A methionine sits among glutamates and lysines on a helix of phosphoribosyl-ATP pyrophosphatase from Pseudomonadota, part of a small greasy patch in charged surroundings. This enzyme is our target. An 86-residue minibinder lays its second and third helices across the patch, and its closing loop reaches neighbouring residues. All structures and binding changes here are computed predictions, not laboratory observations.

Target: MSNIDPRGEAVLARIADTLETRRPDRGGDPASSYAARLLAKAPDAFLKKIGEEATELVMAAKDGLPERIVSETADLWFHCLVALTHYNLRPEDVLAELARREGLSGLAEKAARPAD

Starting binder: SESEEIDRLIALFKATVNALDANADSGDEAKIDAIIWFGFAVFFTVTAFPNISPDQLDRIRANNQKFVRLLREIAGEKPGEHRRNV

Modelled complex:
């Protein structure tokens, strides 16, 4: 039994690598892979799953059930990763955008200080 | 009242889910999709109210459980498949 990778970035990247192999143009087999089936019916199949998982997360949050909140968040994130894969994007792209926003917050705070 | 508005939205959500159930085998994909997206919109509208009573939340949950089950059936998904099969 192996430990979960303590860096979540590596987990997301590994899932994205697997999803890449499930694309129709990479030989993904809808008969044997759920992700391949979603990608074969893109984009509406995974868009509807994103909506579905979002409703389940809202209910889990309103119910205040920590394990269910984690489970439904993972379900939502997975289908977002499917969407990224279909559009030739990676979870690393999302993390880079979040890092950019984090840096802009710091720059905006510095710009608001009196300079001269 | 806010509570009466929540009750009306719960009834609308229930009616929407029942309409999806009635049309699920129709083969009319555009109509099915429209009902699905309307269901999402009604669900998110009613759950945005801050003062939903426990009884109201129970009814929303029951209707959403049926909605999710129908979505999975229409998609041809086997139980739990979305969590196990990459």
């Amino acid at each position: 039994m192996s430990n979960i990778d303590p860096r979540g970035e590596a987990v997301l990247a590994r899932i994205a690598d697997t999803l890449e192999t499930r694309r129709p143009d990479r030989g993904g087999d809808p008969a044997s892979s759920y992700a391949a089936r979603l990608l074969a019916k893109a984009p509406d199949a995974f868009l509807k799953k994103i909506g579905e998982e979002a409703t389940e997360l809202v209910m889990a949050a309103k119910d205040g059930l920590p394990e269910r909140i984690v489970s439904e968040t993972a379900d939502l994130w997975f289908h977002c990763l499917v969407a990224l894969t279909h559009y030739n994007l990676r979870p690393e792209d999302v993390l880079a955008e979040l890092a950019r926003r984090e840096g802009l917050s710091g720059l905006a705070e510095k710009a608001a200080r009196p300079a001269d | 009242s806010e509570s009466e508005e929540i009750d009306r939205l719960i009834a609308l959500f229930k009616a929407t889910v029942n309409a999806l159930d009635a049309n699920a085998d129709s083969g009319d994909e555009a109509k099915i999709d429209a009902i699905i997206w309307f269901g999402f919109a009604v669900f998110f509208t009613v759950t945005a109210f801050p003062n939903i009573s426990p009884d109201q939340l129970d009814r929303i949950r029951a209707n959403n459980q049926k909605f999710v089950r129908l979505l999975r059936e229409i998609a041809g998904e086997k139980p739990g498949e979305h969590r196990r099969n990459v």

Each trial makes substitutions in the running best, which at first is the starting binder.

Q: I need a binder at least as good as the running best. Does L57V with I60G clear that bar?

A: No, it is predicted to fall short. On the binder's third helix, L57 rests against target M59 and K62, while valine reaches only K62. Glycine also removes I60's faint touch on the methionine. Less cover for M59 is a plausible cause, though neither substitution is tested alone.

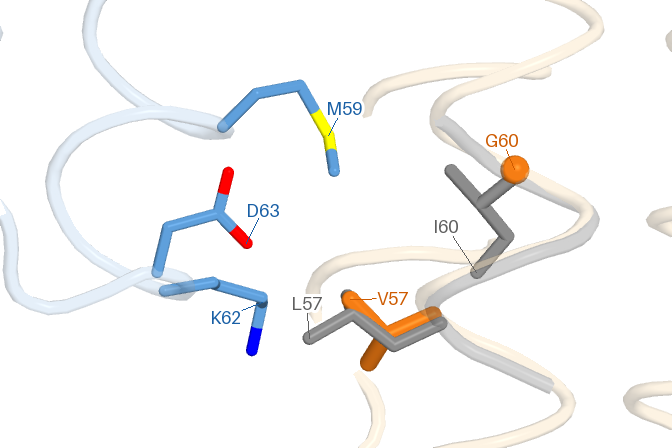
L57V and I60G near target M59, K62 and D63, with old side chains gray, new ones orange and target residues blue. Dashes in these pictures mark polar contacts in a single prediction; a bond that most other predictions lack is treated as absent in the text.

Q: I'm worried L71I with R72L might wreck binding. Should I be?

A: Yes, binding is predicted to worsen sharply. On the third helix, L71 leans on target E52, and R72 forms salt bridges with target E52 and E56. Leucine cannot pair with those acids, which may explain the loss, but the variant cannot be placed reliably, so its contacts are unknown.

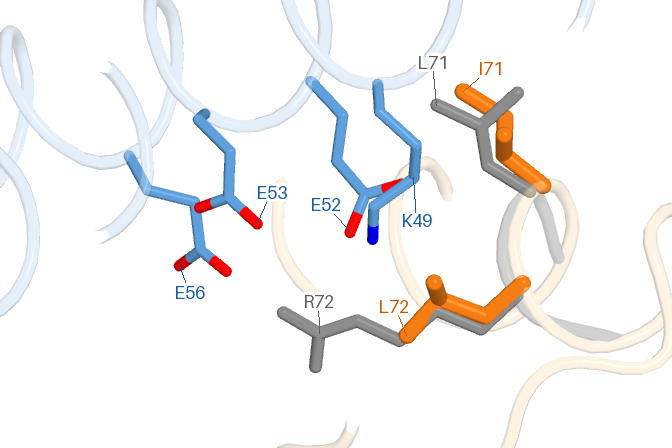
L71I and R72L, laid onto the earlier pose, near target K49, E52, E53 and E56.

Q: Could you let me know whether D33L is likely to hurt the interaction?

A: Yes, it likely hurts the modelled interaction. D33, on the binder's second helix, pairs with target K48 while sitting near the like-charged D44. Leucine only grazes both. The salt bridge seems worth more than relief from the repulsion.

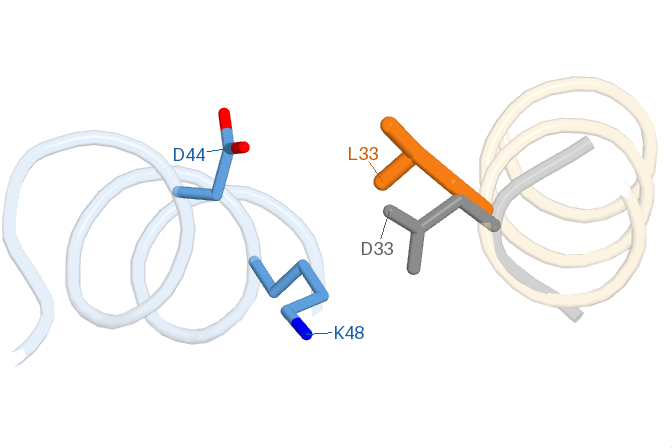
D33L beside target D44 and K48.

Q: Does V68Y with E77S improve recognition of the target?

A: No, predicted recognition is far worse. Third-helix V68 sits against target E52 and E56, while the loop's E77 contacts target Y34 and pairs with K49. Tyrosine may be too bulky, and serine cannot form that salt bridge, but without a dependable pose both explanations are guesses.

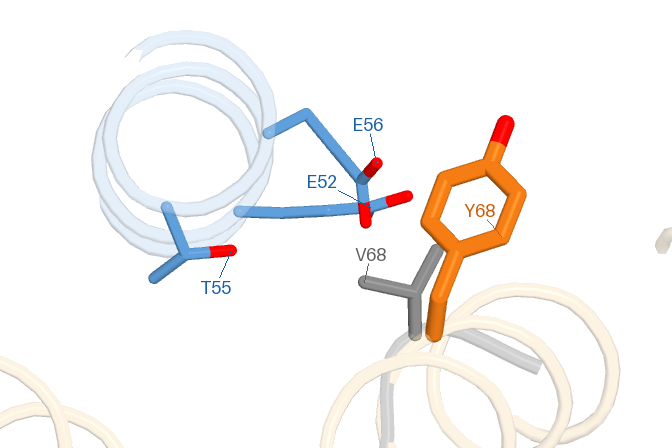
V68Y beside target E52, T55 and E56.

Q: Is the A62K variant at least as good as the running best?

A: Yes, it roughly matches it in the prediction. Neither alanine nor lysine at this third-helix position keeps contact with the target. A tie is not carried forward, so the starting binder stays.

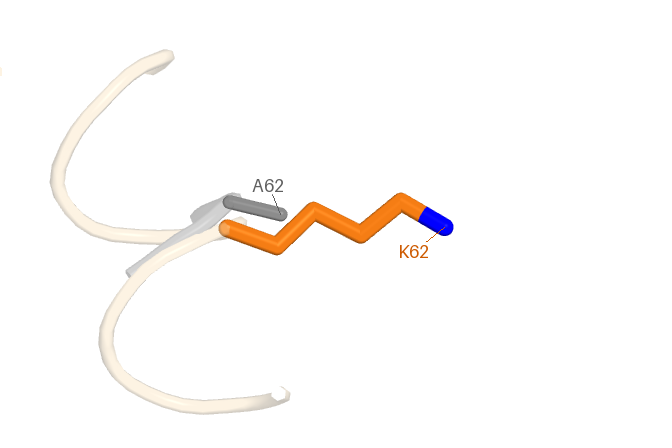
A62K, with no target residue close enough to draw.

Q: Should I worry that F38K with N85Y might spoil binding?

A: No, the pair is expected to enhance it and joins the running best. Second-helix position 38 has no lasting target contact before or after. In the loop, N85 brushes target A35, and tyrosine finds no stable partner. The contacts don't explain this gain.

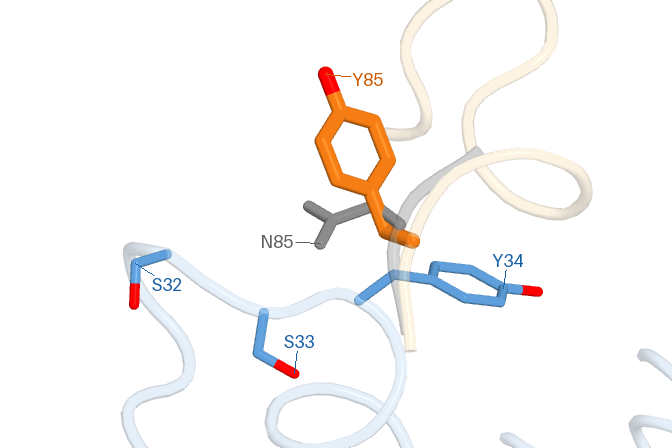
N85Y near target S32, S33 and Y34.

Q: Would you mind telling me whether L71F with V86L is likely to hurt?

A: Yes, the predicted damage is large. Phenylalanine extends binder position 71 from target E52 to K48 and K49. At the binder's tip, leucine keeps valine's contacts, including target T18, L19 and F78. Binder R72 and Y85 gain contacts, while E77 leaves target Y34. The ring may crowd its charged neighbours, though this trial cannot separate the substitutions.

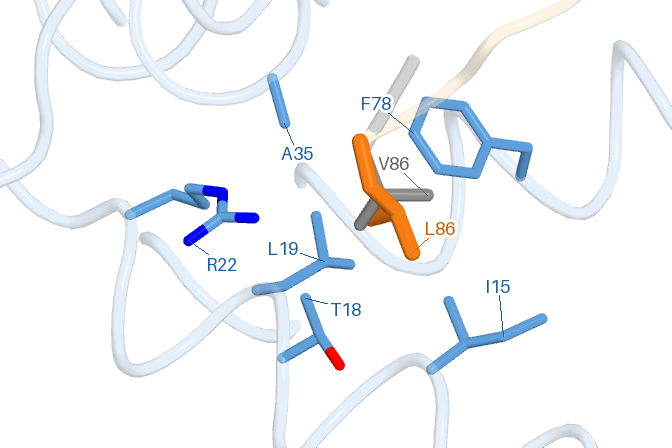
V86L among target I15, T18, L19, R22, A35 and F78.

Q: Does L57E with V68T confer better recognition?

A: No, modelled recognition worsens. Threonine keeps valine's packing and adds a hydrogen bond to target E56. Glutamate still lies against target K62 but brings negative charge close to D63. That repulsion may outweigh the new bond, although either substitution could be responsible.

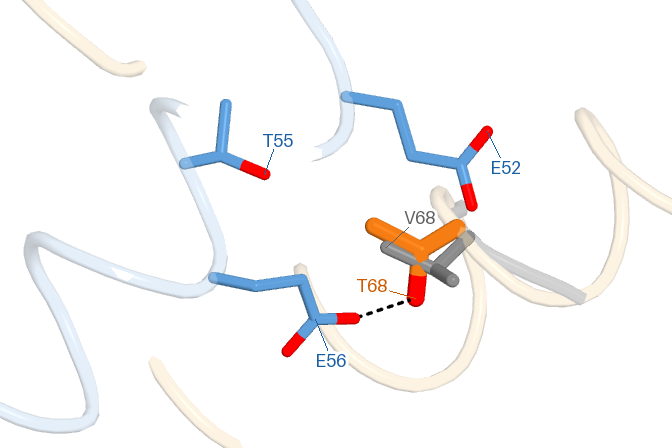
V68T beside target E52, T55 and E56.

Q: I need to match the running best at least. Does N64H manage that?

A: Yes, it is predicted to surpass it, and is carried forward. On the third helix, asparagine hydrogen-bonds to target T55. Histidine keeps that bond and also packs against target T55, E56 and M59, though binder L57 lets go of M59. A polar ring seems to suit this boundary between polar and greasy surface.

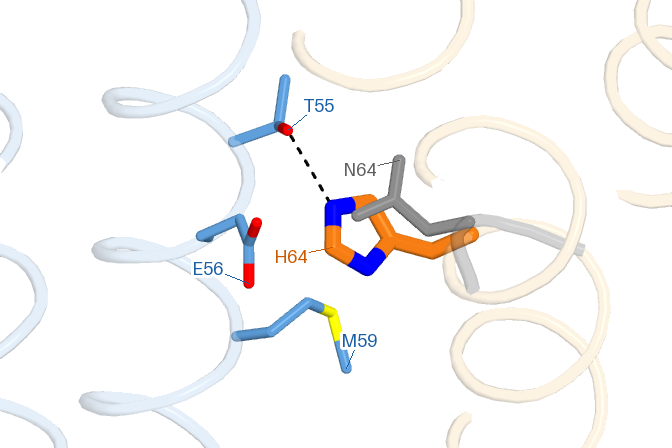
N64H beside target T55, E56 and M59.

Q: I'm nervous that A41G with L71M might ruin binding. Should I be?

A: No, computed binding improves, and both enter the running best. Second-helix position 41 stays out of regular contact, and methionine rests on target E52 as leucine does. Binder D33 gains packing with target K48, and binder R83 with target D75, while V86 loses its backbone bond to target R22. Flexible methionine may help the interface settle, but the credit cannot be divided.

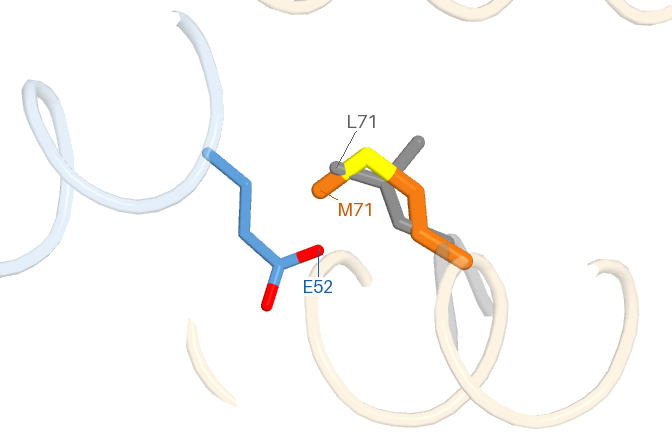
L71M beside target E52.

Q: Could you tell me whether V86L alone is likely to hurt the interaction?

A: No, the predicted interaction stays about the same. Binder V86 now only skims target T18 and R22. Leucine nestles against target T18, L19 and F78, with backbone hydrogen bonds to R22 and S33, yet brings no net benefit and is not kept. This points to L71F as the problem in the earlier pairing, although the background has changed.

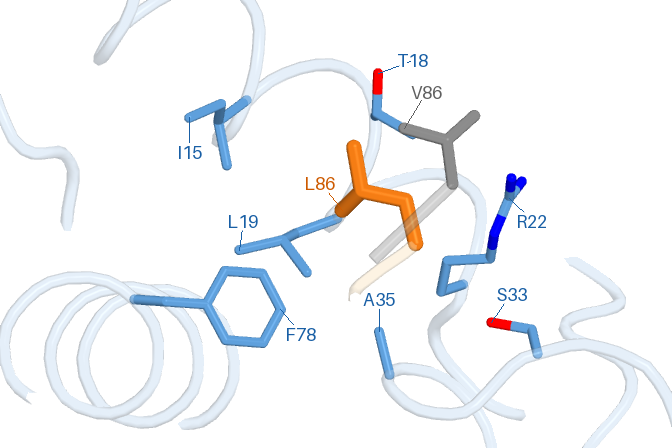
V86L among target T18, L19, R22, S33 and F78.

Q: Does H82E improve recognition of the target?

A: No, computed recognition is essentially unaffected. The loop's H82 touches target Y34 and hydrogen-bonds to D75, and glutamate holds neither. New hydrogen bonds from binder Y85 to target D75 and from binder V86 to target R22 may compensate. Histidine stays.

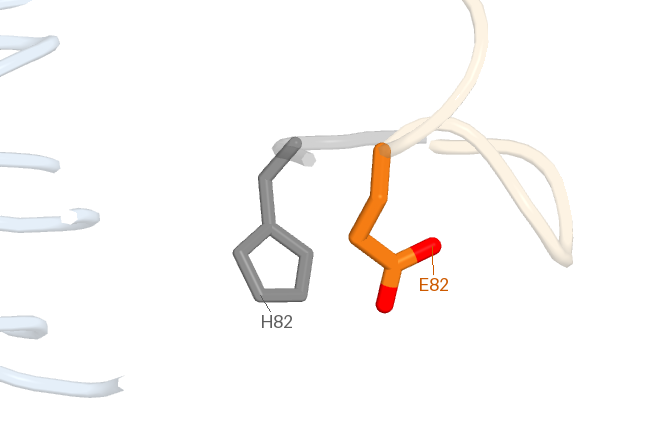
H82E, with the old binder laid onto the new pose and no target residue close enough to draw.

Q: Does F40M with E77A meet the standard of the running best?

A: No, the prediction puts it below. Second-helix F40 spreads over target K48, G51, E52 and T55, whereas methionine meets only G51. Glycine has no side chain, so it plausibly leaves a hollow that a flat ring fills well. Alanine also gives up E77's contacts with target Y34 and K49, so the blame may be shared.

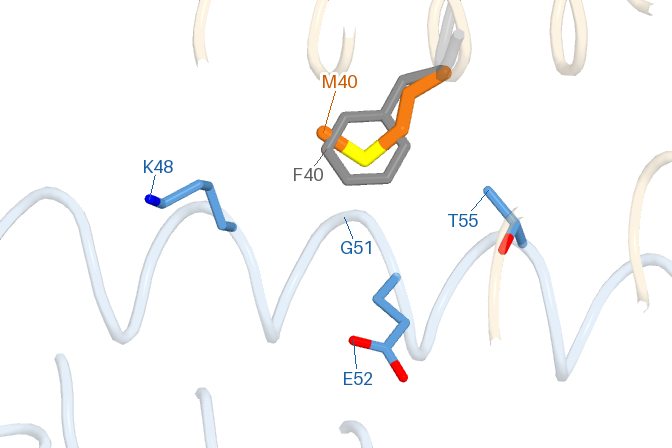
F40M beside target K48, G51, E52 and T55.

Q: I'm worried Y85L might wreck binding. Should I be?

A: No, it seems to leave predicted binding alone. The loop's Y85 now lies against target F78, and leucine reaches both F78 and I15. Either side chain apparently serves on this hydrophobic spot, and tyrosine remains.

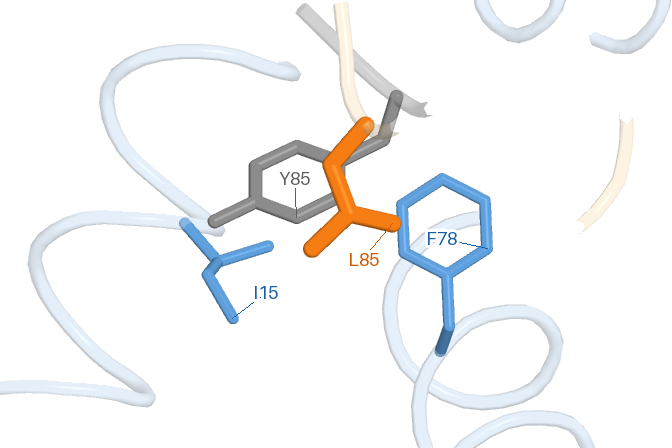
Y85L beside target I15 and F78.

Q: If it isn't too much trouble, is R61Q with E81W likely to hurt?

A: Yes, it is expected to hurt badly. Third-helix R61 forms a salt bridge with target D63, and the loop's E81 with target R37. Glutamine offers a hydrogen bond instead, and tryptophan offers packing. Binder R83 also loses its bridge to target E72. Lost charge pairing is a likely cause, despite new backbone bonds to target R37, but neither substitution is isolated.

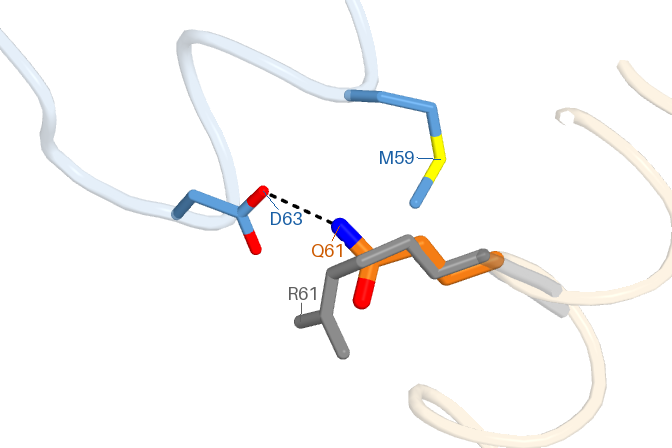
R61Q beside target M59 and D63.

Q: Does H64F confer improved recognition?

A: No, predicted recognition becomes much worse. Phenylalanine covers target T55, E56 and M59 as histidine does, but cannot hydrogen-bond to T55. Binder V68, H82 and R83 lose contacts too. Since asparagine and histidine both make the bond, the inference is that a ring helps here provided the threonine keeps a polar partner.

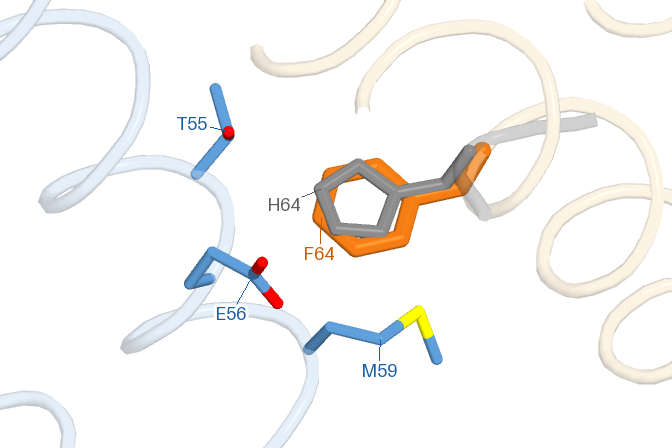
H64F beside target T55, E56 and M59.

Q: I need something no worse than the running best. Does R83F qualify?

A: Yes, it is modelled as about equal, so arginine stays. The loop's R83 bridges to target E72 and D75, while phenylalanine scarcely reaches D75, and binder H82 loses its contacts as well. These salt bridges appear dispensable, perhaps because a mobile loop gains little from them.

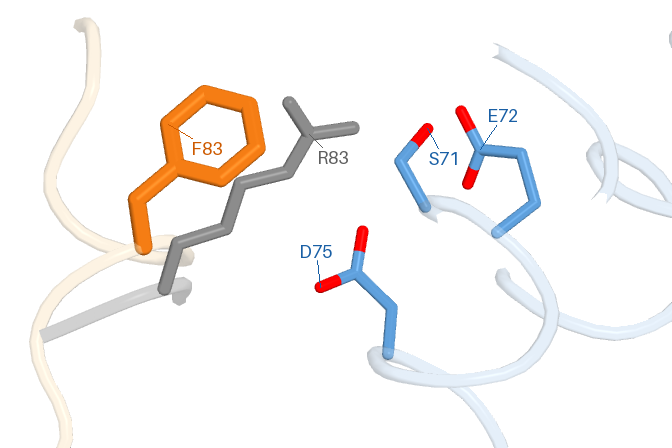
R83F near target S71, E72 and D75.

Q: Should I be concerned that F40L with R83Q might damage binding?

A: Yes, binding is predicted to weaken. Leucine keeps only target G51 from the phenylalanine's footprint, and glutamine just brushes target D75. Because position 83 tolerates losing its salt bridges in R83F, F40L is the likelier cause, echoing the shrunken contact of F40M.

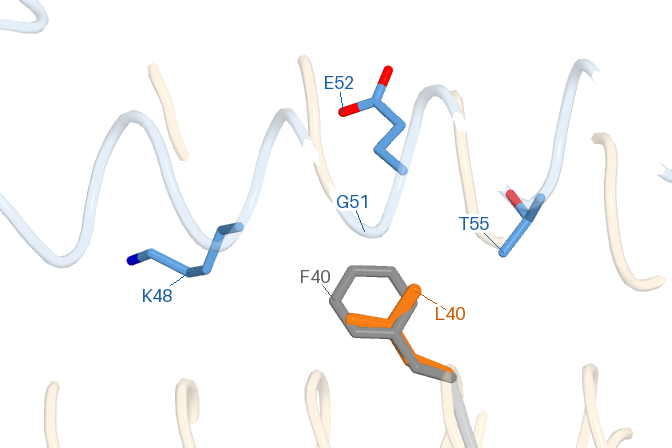
F40L beside target K48, G51, E52 and T55.

Q: Does T45K with Y85N improve recognition?

A: No, expected recognition is about unchanged, and neither is kept. Second-helix position 45 has no consistent target contact either way, and asparagine rests on target F78 as tyrosine does. New backbone bonds to target K62 and R22 bring no evident advantage.

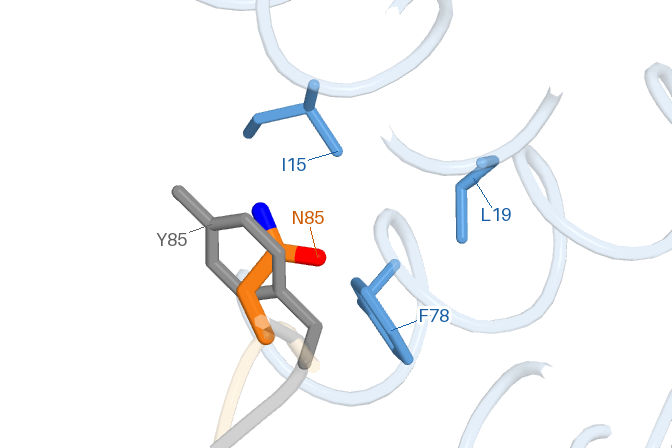
Y85N near target I15, L19 and F78.

The best design overall carries F38K, A41G, N64H, L71M and N85Y. It is predicted to bind far better than the start, with a confidently modelled interface.

Final binder: SESEEIDRLIALFKATVNALDANADSGDEAKIDAIIWKGFGVFFTVTAFPNISPDQLDRIRANHQKFVRLMREIAGEKPGEHRRYV

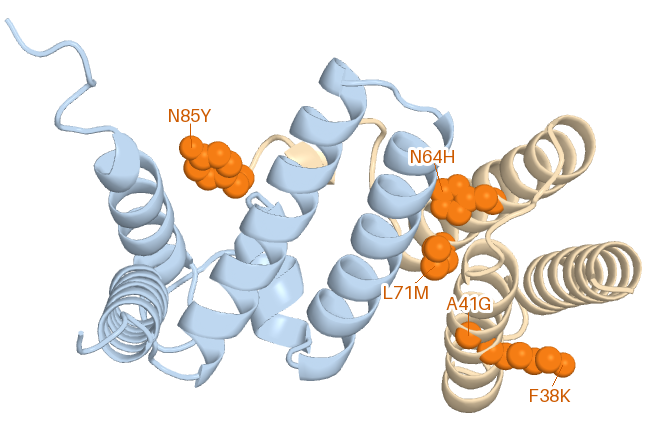
The final complex, with the target pale blue, the binder pale orange and side chains that differ from the start as orange spheres.

So what does this target want? The predictions favor a hydrophobic second helix, with binder I36, W37, F40, F43 and F44 lying along the target helix from L47 to M59. Of these only F40 is varied, and its ring appears preferable to methionine or leucine over target G51. The clearest preference is at binder position 64, where histidine both packs and hydrogen-bonds to target T55.

Around that core, the predictions favor complementary charges: binder D33 with target K48 and, on evidence from paired substitutions, binder R61, R72, E77 and E81 with target D63, E52/E56, K49 and R37 respectively. Paired trials also support leucine at binder position 57, compact valine at 68 and flexible methionine at 71. Loop positions 82, 83, 85 and 86 look forgiving. The changes to avoid, by these predictions, are removing the charge pairs around the core, taking the hydrogen bond from position 64 and, probably, putting bulky rings at 68 or 71.